Biochemist: The target is a PqqD family protein from Paracoccaceae: MSKNKFEVPSESIVHEEFDGDLVILNLETGQYFGLNLTASLIWNALMQGASADSLASINGISSTLQSFITRLVDLGLVVETTSPGTQPDPVLKKSLEDASAAPDLEIYDDLSDLILADPIHDVDNAEGWPKMPGQS

The starting nanobody, numbered sequentially, is: QVQLQESGGGLVQAGGSLRLSCAASGSISSAFMVGWYRQAPGKQRELVAAIIFEDYTLYANSVKGRFTISRDNAANTVYLQMNSLKPEDTAVYYCNVNLSKRRSSGDNYWGQGTQVTVSS

Structural biologist: All structures and binding effects here are computed, and would need experiments to confirm them.

Biochemist: The first candidate carries Ser30→Lys in CDR1, with Phe53→Tyr and Tyr56→Leu in CDR2. What do the original residues touch?

Structural biologist: Ser30 grazes target Phe18, Phe53 lies against target Val14, His15, Glu16, Val23 and Leu25, and Tyr56 meets target Val14, Leu27 and Leu116. Computed binding goes down sharply, with no reliable pose. Disturbing two aromatics on a largely hydrophobic patch may be responsible.

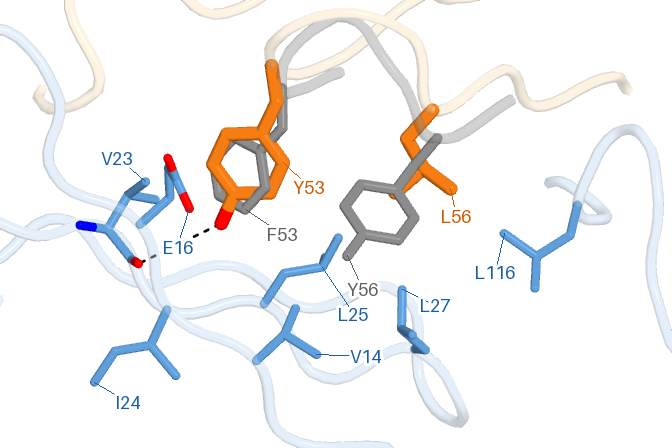
Phe53→Tyr and Tyr56→Leu near target Val14, Val23, Leu25 and Leu27, with old side chains gray, new ones orange and target residues blue. The close-ups each come from a single predicted structure, whose polar contacts are dashed; some don't hold up in repeat predictions, and the text doesn't count them.

Biochemist: What about Phe32→Leu, Phe53→Arg and Leu58→Asp?

Structural biologist: Besides Phe53's patch, this involves target Phe18, Val23 and Tyr32 under binder Phe32, and target Leu111, Leu114 and Leu116 under Leu58. It is predicted to bind far worse, and no placement is convincing. Burying two charges among greasy side chains is probably costly.

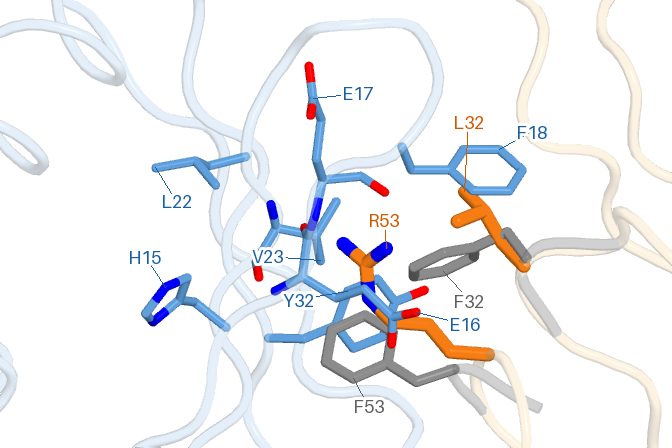
Phe53→Arg and Phe32→Leu beside target Glu16, Phe18, Val23 and Tyr32.

Biochemist: And Asp55→Arg alone, in CDR2?

Structural biologist: Asp55 has no lasting contact with the target. Predicted binding is improved, making this the baseline. Arg55 forms a salt bridge with target Glu16, and the binder shifts so that its Tyr56 hydrogen-bonds there too. A positive charge likely suits that acidic neighbor better than a negative one.

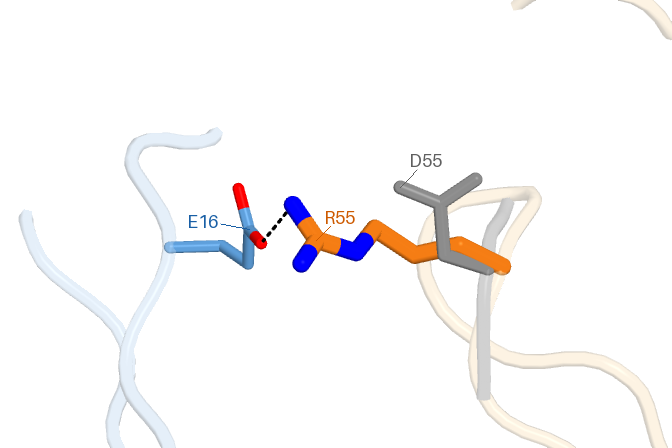
Asp55→Arg beside target Glu16.

Biochemist: Next come Phe32→Met, Met33→Trp, Leu58→Met and, in CDR3, Arg102→Val.

Structural biologist: In this baseline, Phe32 touches target Phe18 and Tyr32, Met33 target Leu111, and Leu58 target Leu27. Arg102 pairs with target Glu106 and hydrogen-bonds to Tyr108. The candidate underperforms in silico. Trp33 reaches more of the target, but the pose moves, Val102 cannot make a salt bridge, and binder Lys101 loses its own to target Asp21. The lost charge pairs may outweigh the added packing.

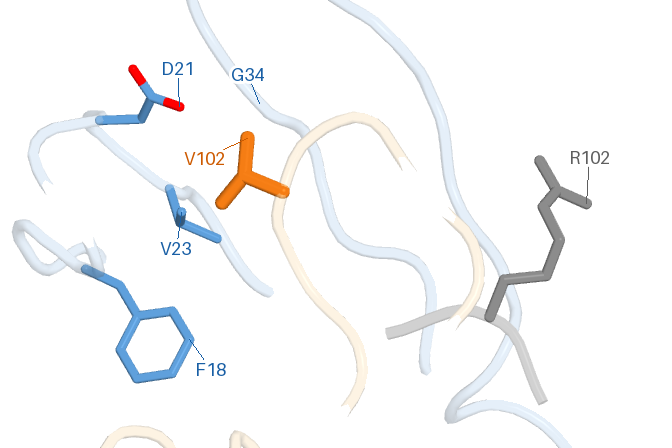
Arg102→Val near target Phe18, Asp21, Val23 and Gly34.

Biochemist: How about Phe32→His, Phe53→Val, Tyr56→Leu and Leu58→Tyr?

Structural biologist: Together, the old residues cover target Phe18, Tyr32 and much of the strand surface from Val14 toward Leu27. This comes out far behind in the prediction, without a trustworthy pose. Shrinking both CDR2 aromatics plausibly leaves that surface poorly filled, though no swap is isolated.

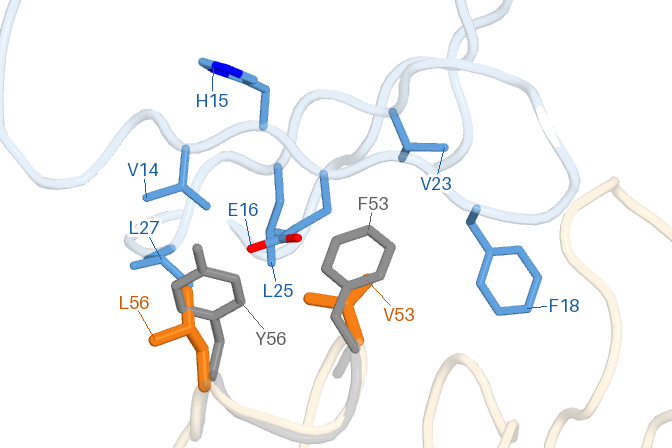
Tyr56→Leu and Phe53→Val near target Val14, Glu16, Val23, Leu25 and Leu27.

Biochemist: Then Thr57→Ala, Leu58→Met, Ser100→Asn and Lys101→Phe?

Structural biologist: Thr57 has no stable partner, Leu58 touches target Leu27, and Ser100 brushes target Phe18. Lys101 engages target Asp21, Tyr108 and the Tyr32 backbone. Computed binding goes up, and all four are carried forward.

In the shifted pose, Phe101 lies against target Phe18, Asp21, Val23, Gly34 and Tyr108, while Asn100 meets Phe18. Met58 rests on target Leu114, Ile115 and Leu116. Binder Ala57 and Tyr59 regain the starting design's backbone hydrogen bonds to target Ala117 and Ile115. Broader packing and backbone pairing could both contribute.

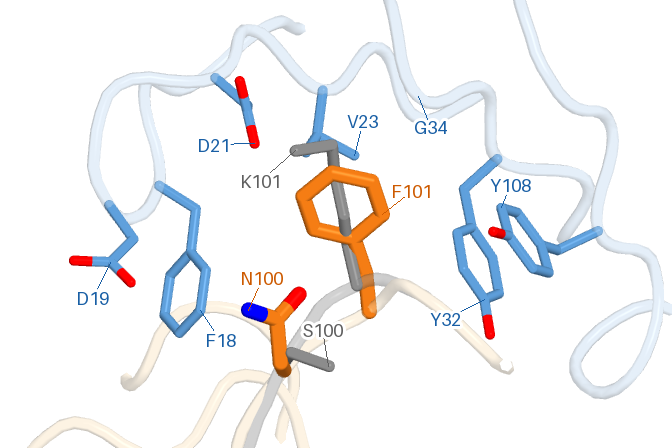
Lys101→Phe and Ser100→Asn near target Phe18, Asp21, Val23 and Tyr108.

Biochemist: What does Met33→Leu do in CDR1?

Structural biologist: Met33 sits against target Leu111. Predicted binding is essentially unchanged, so the baseline stays. Leucine only skims Leu111, suggesting that this contact contributes little.

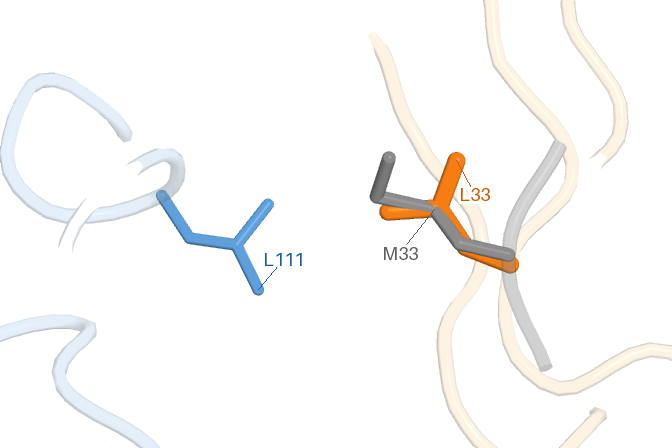
Met33→Leu beside target Leu111.

Biochemist: And Leu99→Lys in CDR3?

Structural biologist: Leu99 just reaches target Phe18. The candidate finishes about level in silico and is not kept. Lysine is equally peripheral, which probably explains why its charge is tolerated.

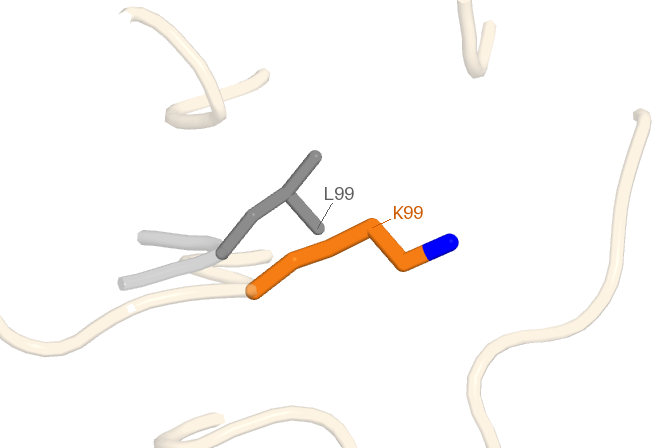
Leu99→Lys, with no target residue close enough to be drawn.

Biochemist: What happens with Phe32→Trp, Ala57→Leu and Arg102→His?

Structural biologist: Phe32 contacts target Phe18 and Tyr32, Ala57 bonds to the target Ala117 backbone, and Arg102 bridges target Asp21 and Glu106. Predicted binding is reduced. Trp32 and Leu57 retain those contacts as the pose shifts, but His102 makes neither salt bridge. Histidine is shorter and mostly neutral, so it is a plausible cause.

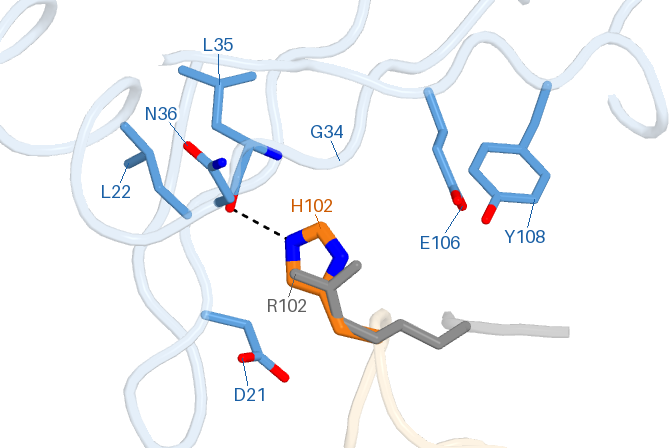
Arg102→His near target Asp21, Gly34 and Glu106.

Biochemist: Ser30→Asn on its own?

Structural biologist: Ser30 lies at the fringe of target Phe18. Computed binding holds roughly steady, and the baseline stands. Asparagine is just as marginal there, apparently offering little new.

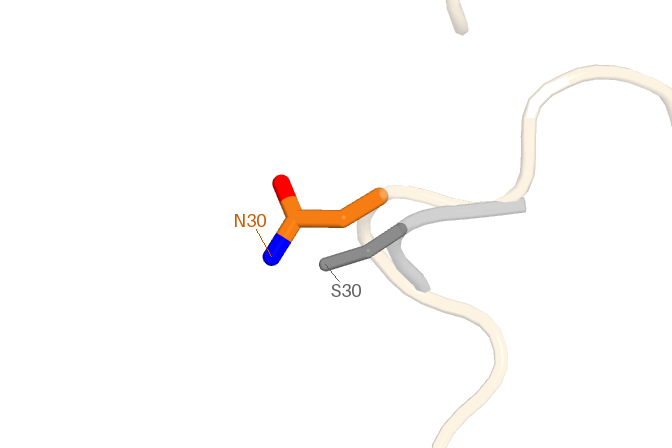
Ser30→Asn, with no target residue near enough to show.

Biochemist: Now Ala50→Leu, Tyr56→Asn and Tyr59→Pro, all in CDR2.

Structural biologist: Ala50 grazes target Leu114, and Tyr56 covers target Val14, Leu25, Leu27 and Leu116. Tyr59 bonds to the target Ile115 backbone and touches Ala117. The candidate is predicted to bind much worse. Leu50 gains packing on target Leu111 and Leu114, but the binder moves, Asn56 has no steady partner, and the backbone bonds at binder positions 57 and 59 disappear. Proline lacks an amide hydrogen, which may help undo that pairing.

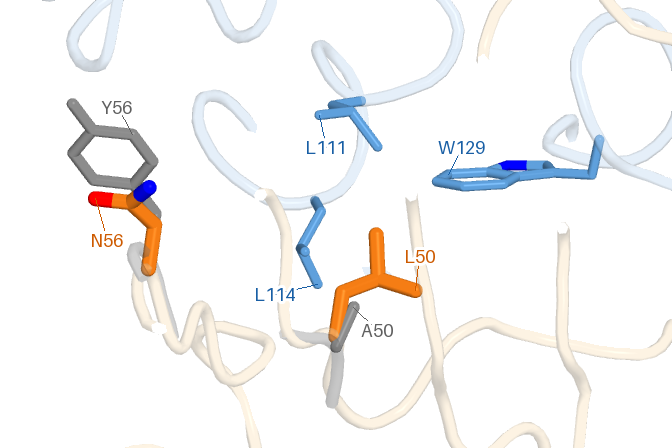
Tyr56→Asn and Ala50→Leu, with target Leu111, Leu114 and Trp129.

Biochemist: What about Ile52→Val in CDR2, with Leu99→Lys and Asp107→Leu in CDR3?

Structural biologist: Ile52 touches target Leu111, Leu99 skims target Phe18, and Asp107 has no consistent contact. This outperforms the baseline in silico and replaces it. Val52 meets target Leu25 and Leu111, while binder Phe53 adds target Val14, His15 and Phe18. Valine may let the neighboring ring settle in. Lys99 and Leu107 make no steady contacts, so any role of theirs is unexplained.

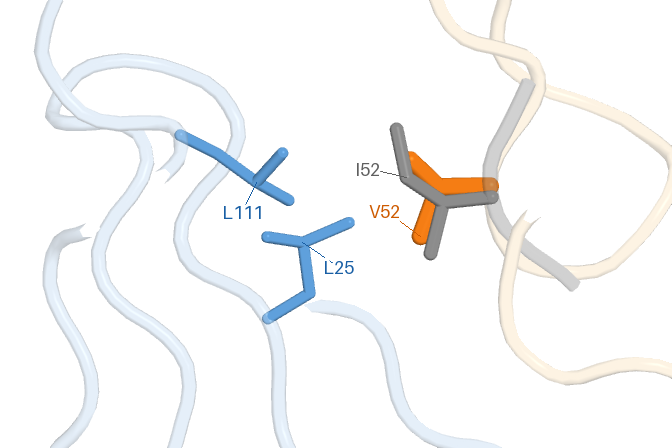
Ile52→Val beside target Leu25 and Leu111.

Biochemist: And Asn100→Arg, Phe101→Ser and Arg103→Leu?

Structural biologist: Asn100 brushes target Phe18 and Asp19. Phe101 spans target Asp21, Val23, Tyr32, Gly34 and Tyr108, and Arg103 pairs with target Asp110. Predicted binding is about the same, so none is retained. Ser101 keeps only target Val23 and Tyr32, and Leu103 loses the charge pair. Arg100 forms a salt bridge with target Asp21, perhaps compensating.

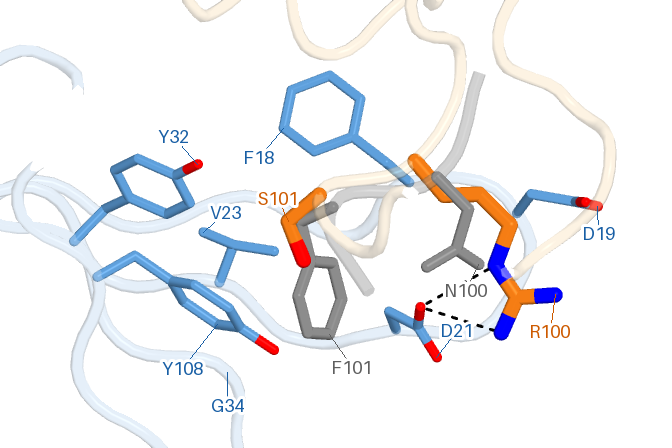
Phe101→Ser and Asn100→Arg near target Asp19, Asp21, Val23 and Tyr32.

Biochemist: How do Ala31→Tyr, Tyr59→Arg and Arg102→Gly fare?

Structural biologist: Ala31 grazes target Phe18, and Tyr59 holds target Ile115 and Ala117. Arg102 engages target Asp21, Glu106 and the Leu35 backbone. The candidate comes out behind in the prediction. The pose shifts, yet Tyr31 remains peripheral and Arg59 preserves the backbone bond. Gly102 loses all of arginine's contacts, the likeliest explanation.

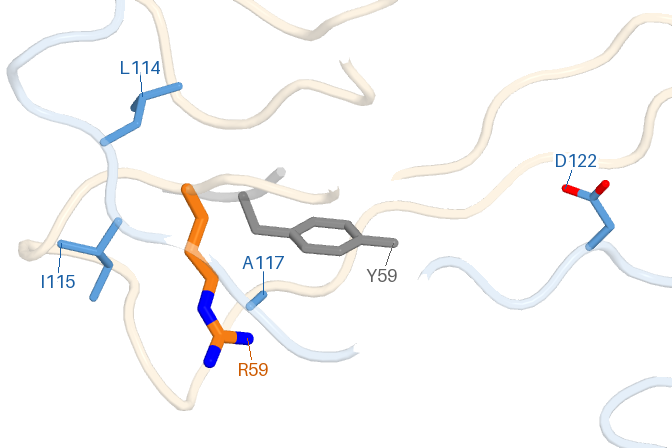
Tyr59→Arg near target Leu114, Ile115, Ala117 and Asp122.

Biochemist: And Phe32→Arg by itself?

Structural biologist: Binder Phe32 rests on target Phe18 and Tyr32. Computed binding goes down steeply. Arginine hydrogen-bonds to target Tyr32 and pairs with Asp110, but leaves Phe18. The binder shifts, and its Phe53 loses target Val14 and His15. The new polar contacts apparently cannot replace the aromatic packing.

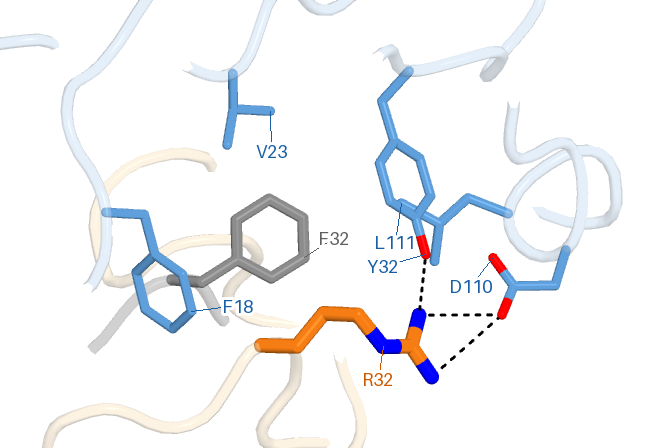
Phe32→Arg among target Phe18, Val23, Tyr32, Asp110 and Leu111.

Biochemist: Which design is best overall?

Structural biologist: The one combining Ile52→Val, Asp55→Arg, Thr57→Ala, Leu58→Met, Leu99→Lys, Ser100→Asn, Lys101→Phe and Asp107→Leu. It is predicted to bind far better than the start, with moderate confidence in the interface.

Its sequence is: QVQLQESGGGLVQAGGSLRLSCAASGSISSAFMVGWYRQAPGKQRELVAAIVFERYAMYANSVKGRFTISRDNAANTVYLQMNSLKPEDTAVYYCNVNKNFRRSSGLNYWGQGTQVTVSS

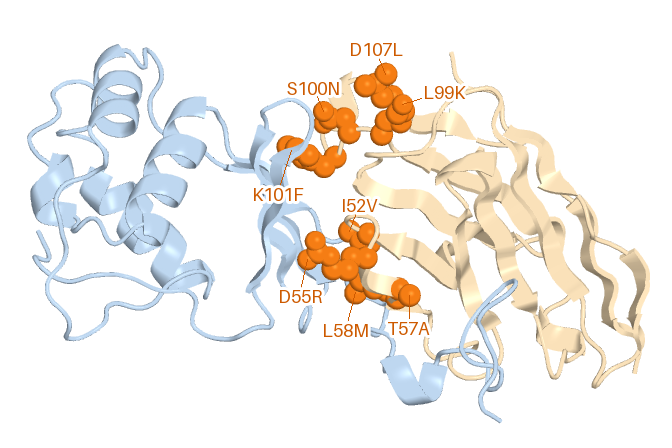
The final complex, with the target pale blue, the binder pale orange and side chains that differ from the start as orange spheres.

Biochemist: So what does this target want from a binder?

Structural biologist: The predictions favor a hydrophobic center: binder Phe32 on target Phe18 and Tyr32, Phe53 and Tyr56 over the target's Val14-to-Leu27 surface, and nonpolar residues at binder positions 52 and 58. Binder positions 57 and 59 should keep their backbone bonds to target Ala117 and Ile115. Phe101 packs broadly but seems replaceable alongside other swaps.

Around that center, they favor positive charge: binder Arg55 for target Glu16, and Arg102 for target Asp21 and Glu106. They disfavor charges on the hydrophobic patches, smaller residues at binder positions 53 and 56, proline at 59 and removing Arg102. Of these preferences, only those for Arg55 and Phe32 rest on single swaps; the others are inferred from combinations.